Shaping a nanobody against a ThiamineS protein

A leucine lies on one strand of the ThiamineS protein from Methanosarcinales, amid a site built from several strands and neighbouring loops. The binder modelled against that site was a nanobody of 116 residues.

Target sequence: MDMNRKNDITVDVKIVPDDNSEQSVNIEKGATYEDLLKKLDINEESVIVLNDGNATPIDGVIESGKIQVLKITSGG

Starting nanobody: EVQLVESGGGLVQAGGSLRLFCAASGFTFSGAATAWLRQAPGKRREWVALIGKGGEPQYADSVKDRFTISRDNAKNTVSLQMNSLKPEDTAIYFCARLDFDEPPLWGQGTQVTVSS

Computed backbone of the complex, before any changes:
């Protein structure tokens, strides 16, 4: 059960290409994708963020709950 | 059944070009983002290029300006044009469907070998 304040949103996040990486994250309304990456302890310089299947700038405000984080240089 | 099949790999000299294809059966590319990943021996799979659901491309810095991803919705294929190939581009290349509501899907991969 999500016990968030009414000013929070819950977003569903997958980390690609990792298998079984789906998680729900509670974050305040008006947060950016950069804020989300920081909360997940992910280096924003090494990823592409997809919002609903489309790439988005990390300084954009989060408006939907289906987010994929694609690691550009992991393991390299 | 739902499948992705990669093709177009082979042996090429440095500076050469190859075009990879990704064919889908059981679903359409127009409904999801599609990516190319690659895996060199002894390394983790890494991101190469992406075409978003809306058709906007993105590239890893290491391939930017050398590789071009495109989608042909009529043929239900995604392709990767690889120019100015380098030995460090040697890897198995996989295409992958990135639909949040479905498990990740990729094929067997196609080998690209770039000789110096």
């Amino acid at each position: 059960m999500d016990m968030n304040r009414k000013n929070d949103i819950t977003v569903d996040v997958k980390i690609v290409p990792d298998d079984n990486s789906e998680q729900s994250v509670n974050i305040e309304k008006g947060a950016t994708y950069e804020d989300l990456l920081k909360k997940l302890d992910i280096n924003e310089e090494s990823v592409i963020v997809l919002n609903d299947g489309n790439a988005t700038p990390i300084d954009g405000v989060i408006e939907s709950g289906k987010i994929q984080v694609l690691k550009i240089t992991s393991g390299g | 059944e739902v499948q992705l099949v990669e093709s177009g790999g082979g042996l090429v000299q440095a500076g050469g070009s190859l075009r990879l294809f990704c064919a889908a059966s059981g679903f359409t590319f127009s409904g999801a983002a599609t990516a190319w990943l690659r895996q060199a021996p002894g390394k983790r799979r890494e991101w190469v290029a992406l075409i978003g659901k809306g058709g906007e491309p993105q590239y890893a810095d290491s391939v930017k300006d050398r590789f071009t991803i495109s989608r042909d919705n009529a043929k239900n294929t995604v392709s990767l044009q690889m120019n100015s190939l380098k030995p460090e581009d040697t890897a198995i290349y996989f295409c992958a469907r990135l639909d949040f509501d479905e498990p990740p899907l990729w094929g067997q991969g196609t080998q690209v070998t770039v000789s110096s």

All structures and outcomes here were computed, with each mutation's effect inferred from a predicted complex rather than measured. Numbering runs sequentially along each chain, not by an antibody scheme. Mutations always refer to the binder, and each design was compared with the working design, the best one so far.

The first design carried Ala33Gln + Lys53Ser + Leu98Tyr. Ala33 in CDR1 and Lys53 in CDR2 had rested against target Gly53, with Lys53 also making backbone hydrogen bonds to that loop. Leu98 in CDR3 had touched target Leu70 and made a backbone hydrogen bond to Gln68. Of the two, the starting nanobody was the better predicted binder. The variant had no reliable pose, so no single mutation could be blamed.

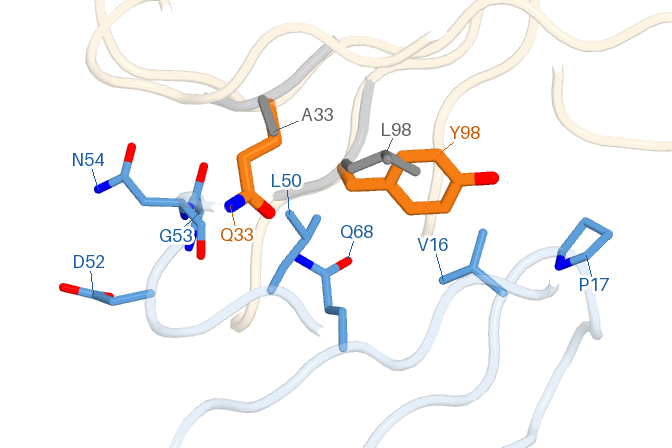
Leu98Tyr and Ala33Gln overlaid on the earlier pose near target Leu50, Gly53 and Gln68, with old side chains gray, new ones orange and target residues blue. Only one of the repeated predictions is pictured each time, with dashes for its possible hydrogen bonds; some don't hold up in repeat predictions, and the text doesn't count them.

Phe100Tyr altered a CDR3 ring that lay across target Asp12 to Lys14, Glu22 and Lys66 to Gln68. Computationally, the variant bound comparably to the working design. Tyrosine kept those contacts and added a hydrogen bond to target Glu22, while binder Lys53 lost one to target Asn54. An exposed hydrogen bond often gains little, because water supplies the same interaction.

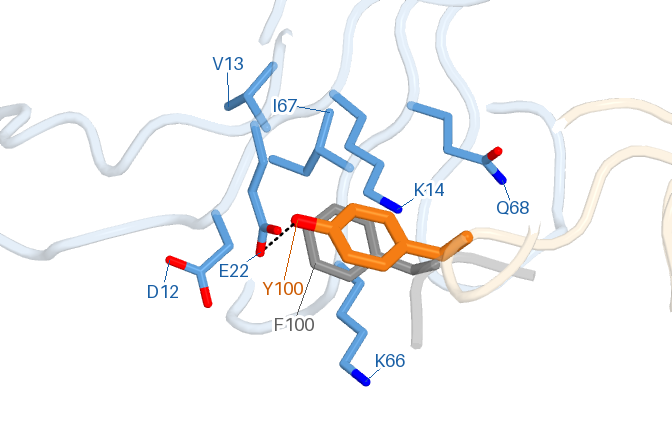
Phe100Tyr among target Lys14, Glu22, Lys66 and Gln68.

Leu50Phe + Leu98Asn + Phe100Ser replaced that ring, the leucine beside target Leu70, and the CDR2 leucine facing the target's own Leu50. The result was a large predicted loss of affinity. No dependable pose emerged. Changing so much nonpolar surface at once may have undone the fit, but the individual effects could not be separated.

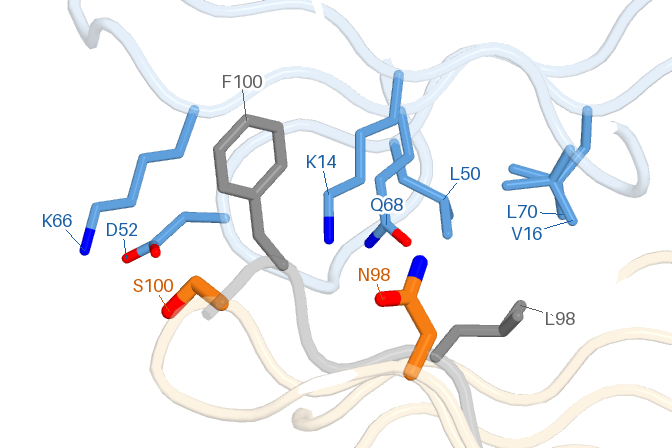
Phe100Ser and Leu98Asn overlaid on the earlier pose near target Lys14, Lys66 and Leu70.

Pro104Val changed a CDR3 proline that had made no consistent contact with the target. Much tighter binding was computed, and the variant became the working design. Val104 settled against target Val16 and Pro17, and framework Arg45 gained a backbone hydrogen bond with target Ser74. Valine suits such a nonpolar patch, and removing the proline ring may also have let the loop sit more favorably.

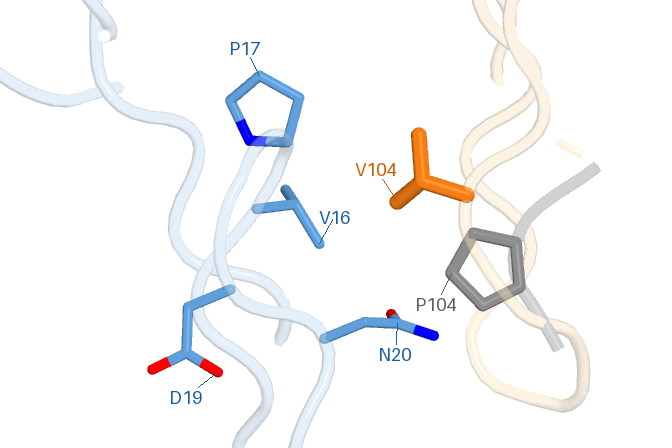
Pro104Val beside target Val16, Pro17 and Asn20.

Glu102Lys reversed the charge of a CDR3 residue that only grazed target Lys14. Neither the variant nor the working design was the better predicted binder. Lysine grazed the same residue, suggesting that the side chain was too peripheral for its charge to matter.

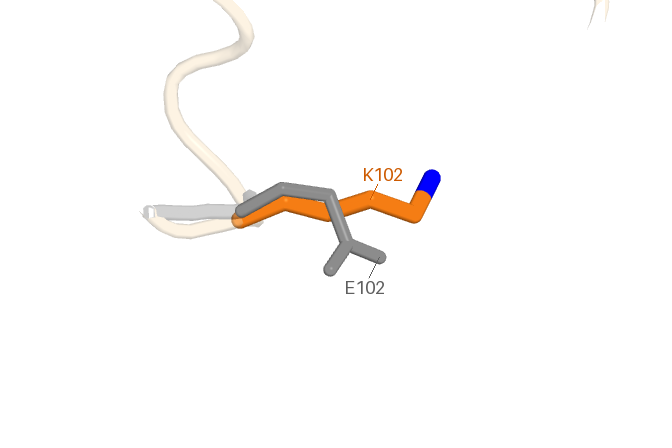
Glu102Lys, with no target residue near enough to be drawn.

Gly54Asn added a side chain in CDR2, where glycine had made a backbone hydrogen bond to target Asn54. In the model, this binder compared favorably with the working design and replaced it. The new asparagine kept the bond and also leaned against the target's asparagine. A modest polar side chain probably suited this polar loop by adding contact without adding charge.

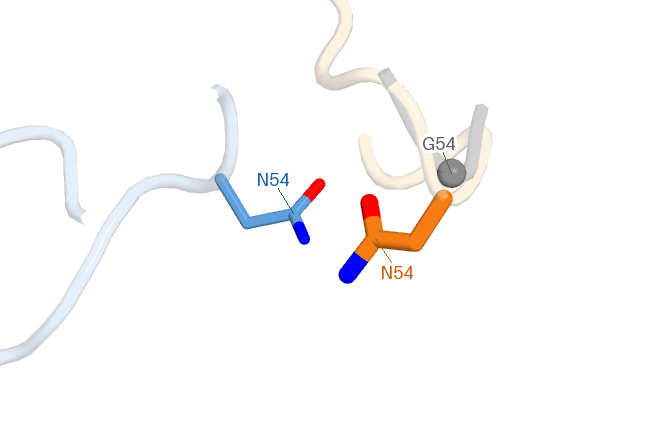
Gly54Asn next to target Asn54.

Glu56Gly removed a CDR2 side chain with no lasting target contact. Predicted affinity stayed level, and the mutation was set aside. Glycine made no lasting contact either, as expected of a position outside the interface.

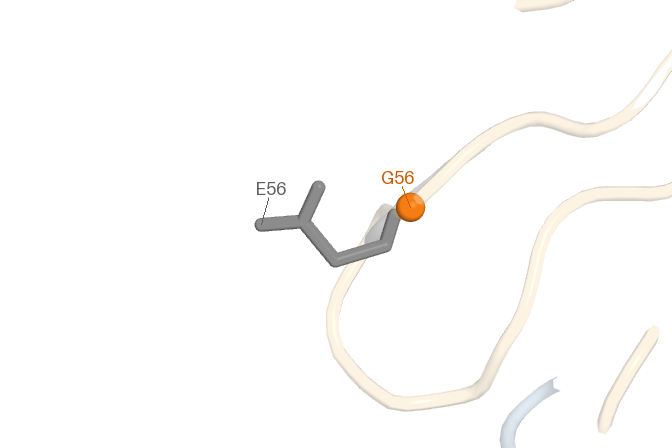
Glu56Gly, with no target residue in range to be shown.

Lys53Thr shortened the CDR2 residue that touched target Gly53 and made backbone hydrogen bonds with Gly53 and Asn54. Computed binding was essentially unaltered, so lysine stayed. Threonine kept those bonds and added another to target Asn54, though it no longer packed against Gly53. Binder Val104 also gained a backbone hydrogen bond to target Asn20. The hold at position 53 seemed to depend mainly on the backbone.

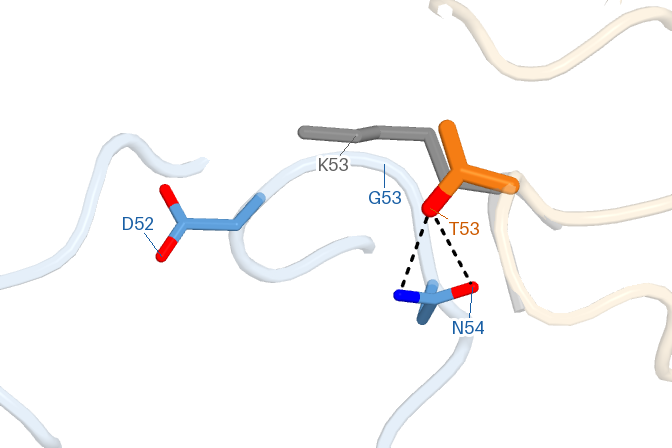
Lys53Thr beside target Asp52, Gly53 and Asn54.

Glu102Ser returned to the glutamate that brushed target Lys14. Between this variant and the working design, the prediction favored neither. Serine only skimmed target Lys14 and Asn20. Negative, positive and neutral side chains had now performed alike here, consistent with a position at the rim.

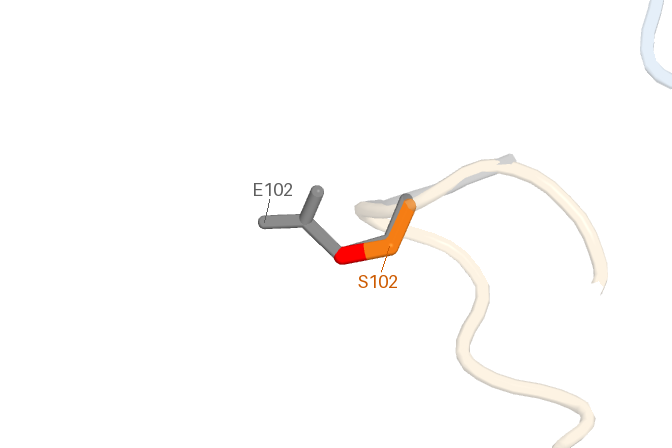
Glu102Ser, with no target residue close enough to appear.

Phe100Glu put an acid in place of the ring spread over the target strands carrying Lys14 and Lys66. Computationally, it bound about as well as the working design, which was retained. Glu100 gave up most of the ring's contacts and lay against target Lys66 and the like-charged Asp52. Binder Asp99 and Glu102 gained backbone hydrogen bonds to target Lys14, so a rearranged loop may have compensated. A residue with extensive contacts can still be replaceable.

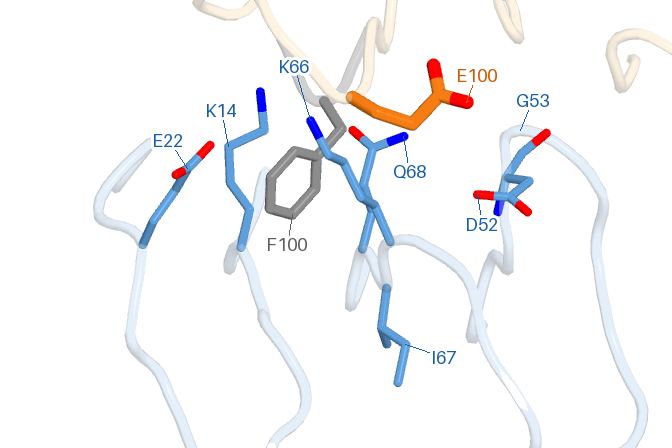
Phe100Glu with target Lys14, Asp52 and Lys66.

Leu50Ile swapped the leucine facing target Leu50 for its isomer. Predicted affinity fell sharply. Isoleucine touched target Ile48 and Leu70 instead of Leu50, and binder Arg45 lost a salt bridge with target Asp18. Since the two side chains are similarly hydrophobic, shape was the likely cause: isoleucine branches closer to the backbone and may have shifted how the surfaces met.

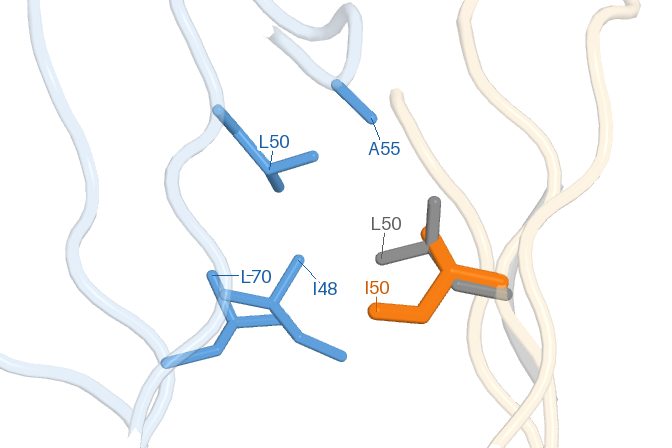
Leu50Ile among target Ile48, Leu50, Ala55 and Leu70.

Gly52Asp changed a CDR2 glycine that lay in faint contact with target Gly53 and Asn54. Weaker binding was computed. Aspartate pressed against target Asn54 and hydrogen-bonded to the backbone of Ala55. However, binder Ala33 moved from target Gly53 to Leu50, and binder Lys53 exchanged its bond to target Asn54 for one to the backbone of target Asp52. The added side chain apparently disturbed a close fit between the loops.

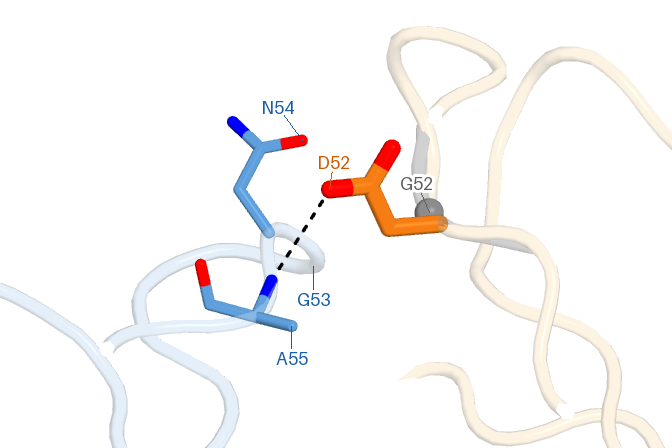
Gly52Asp against target Gly53, Asn54 and Ala55.

The next design was Leu50Ser + Leu98Asn + Phe100Ile. Binder Leu50 had faced target Leu50, Leu98 by now touched target Val16, Leu50 and Leu70, and Phe100 covered the strands around Lys14 and Lys66. Of the two, the working design was by far the better predicted binder. The variant could not be placed with confidence. Making both leucines polar plausibly stripped the hydrophobic center, although the change at position 100 may have contributed.

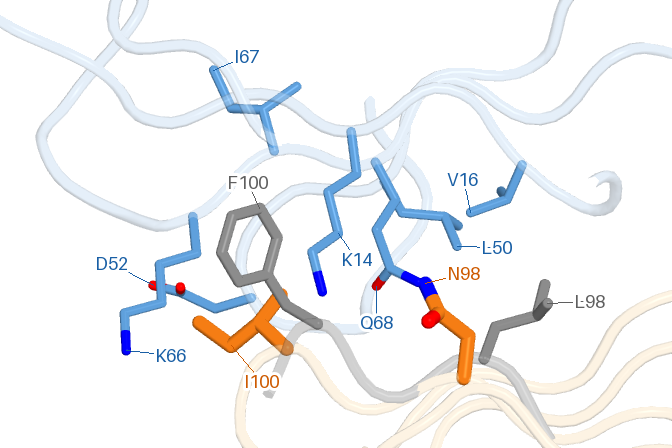
Phe100Ile and Leu98Asn overlaid on the earlier pose near target Val16, Leu50 and Lys66.

Leu98His changed only the leucine nestled among target Val16, Leu50 and Leu70. In the model, it bound less well than the working design. Of those partners, histidine kept only Leu70. Binder Trp47 lost target Leu70, Val104 lost Pro17, and Arg45 lost its salt bridge with Asp18. A flat, polar ring probably fitted this aliphatic patch poorly and unsettled its neighbours.

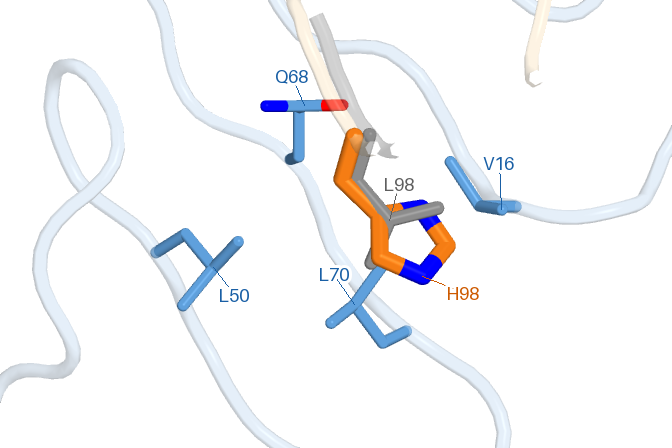
Leu98His near target Val16, Leu50, Gln68 and Leu70.

Phe29Ala + Lys53Thr + Glu102Ser combined changes in all three CDRs. Phe29 had made no steady contact, Lys53 had held the target's Gly53 and Asn54, and Glu102 had grazed target Lys14. Predicted affinity rose, and this became the working design. Thr53 kept the lysine's contacts and added a hydrogen bond to target Asn54, while Ala29 and Ser102 contributed little directly. Binder Arg44 reached target Thr73, and Val104 made a backbone hydrogen bond to target Asn20. Lys53Thr and Glu102Ser had each been neutral alone, and Phe29Ala was never tested alone, so the gain could only be credited to the combination.

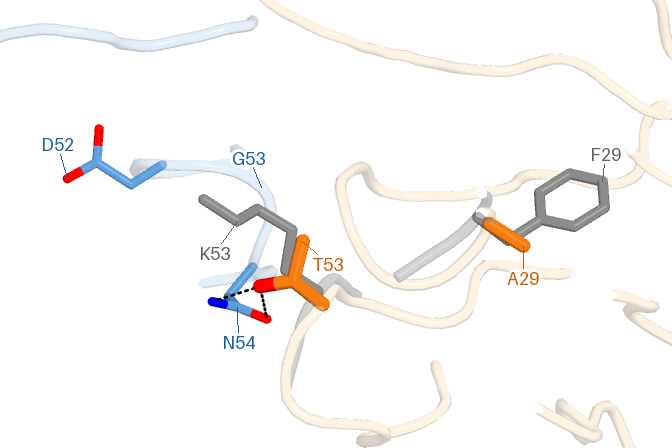
Lys53Thr and Phe29Ala, shown with target Asp52, Gly53 and Asn54.

Asp99Phe + Phe100Leu + Pro103Val rewrote part of CDR3. Asp99 and Pro103 had lightly touched target Gln68 and Asn20 respectively, and Phe100 had kept its broad contact around Lys14 and Lys66. Much weaker binding was computed, and no trustworthy pose was found. Since position 100 had tolerated even glutamate, loss of the ring alone seemed an insufficient explanation. The mutations together may have changed the loop's shape.

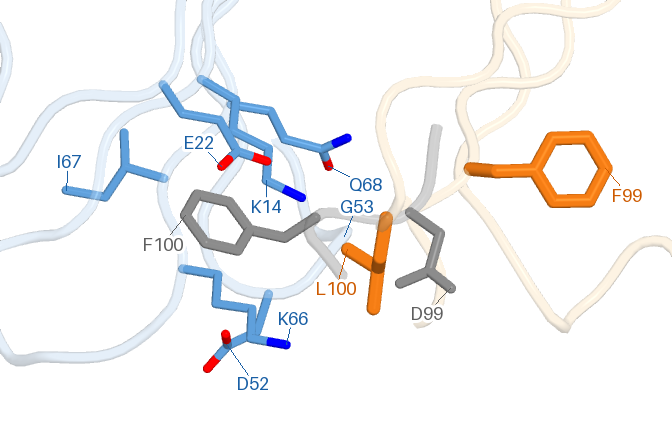
Phe100Leu and Asp99Phe overlaid on the earlier pose near target Lys14, Lys66 and Gln68.

Gly31Asp + Ala32Tyr + Gly52Asp altered two CDR1 residues without steady target contacts and the glycine skirting target Gly53 and Asn54. The working design was much the better predicted binder of the two. The new CDR1 side chains found no partner, and binder Asp52 again met target Asn54 and the Ala55 backbone. Binder Thr53 lost a backbone hydrogen bond to target Asn54, and binder Asn54 lost both its bond and its packing there. Gly52Asp had been unfavorable alone and probably explained part of this loss, while the CDR1 share remained unknown.

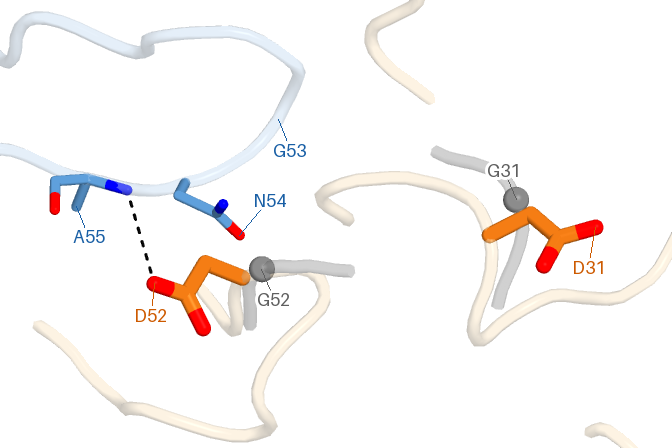
Gly52Asp and Gly31Asp, shown with target Gly53, Asn54 and Ala55.

The best design overall carried Phe29Ala + Lys53Thr + Gly54Asn + Glu102Ser + Pro104Val. It had a confidently modelled interface and was predicted to bind far better than the starting nanobody.

Final nanobody: EVQLVESGGGLVQAGGSLRLFCAASGFTASGAATAWLRQAPGKRREWVALIGTNGEPQYADSVKDRFTISRDNAKNTVSLQMNSLKPEDTAIYFCARLDFDSPVLWGQGTQVTVSS

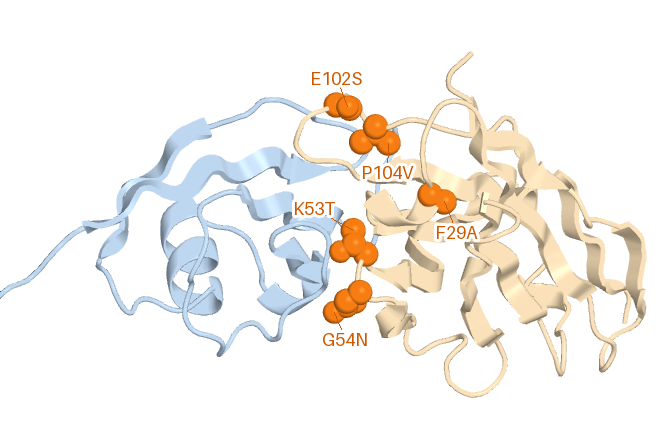
The final complex, with the target pale blue, the binder pale orange and the side chains that differ from the start as orange spheres.

The predictions favored well-fitted aliphatic side chains on the target's hydrophobic patch: leucine at binder position 50 against target Leu50, leucine at 98 among target Val16, Leu50 and Leu70, and valine at 104 against target Val16 and Pro17. The framework extended this surface, with Trp47 on target Ile48, Leu70 and Ile72, Trp106 on Pro17, and Arg45 paired with Asp18, although those binder residues were never varied.

Against the target's Gly53 and Asn54 loop, the models favored glycine at binder position 52, intact backbone hydrogen bonds from lysine or threonine at 53, and asparagine at 54. Positions 56 and 102 were permissive, and position 100 accepted phenylalanine, tyrosine or glutamate. The predictions argued against isoleucine at 50, histidine at 98, aspartate at 52, and changing several contacting residues of the hydrophobic center or CDR3 at once.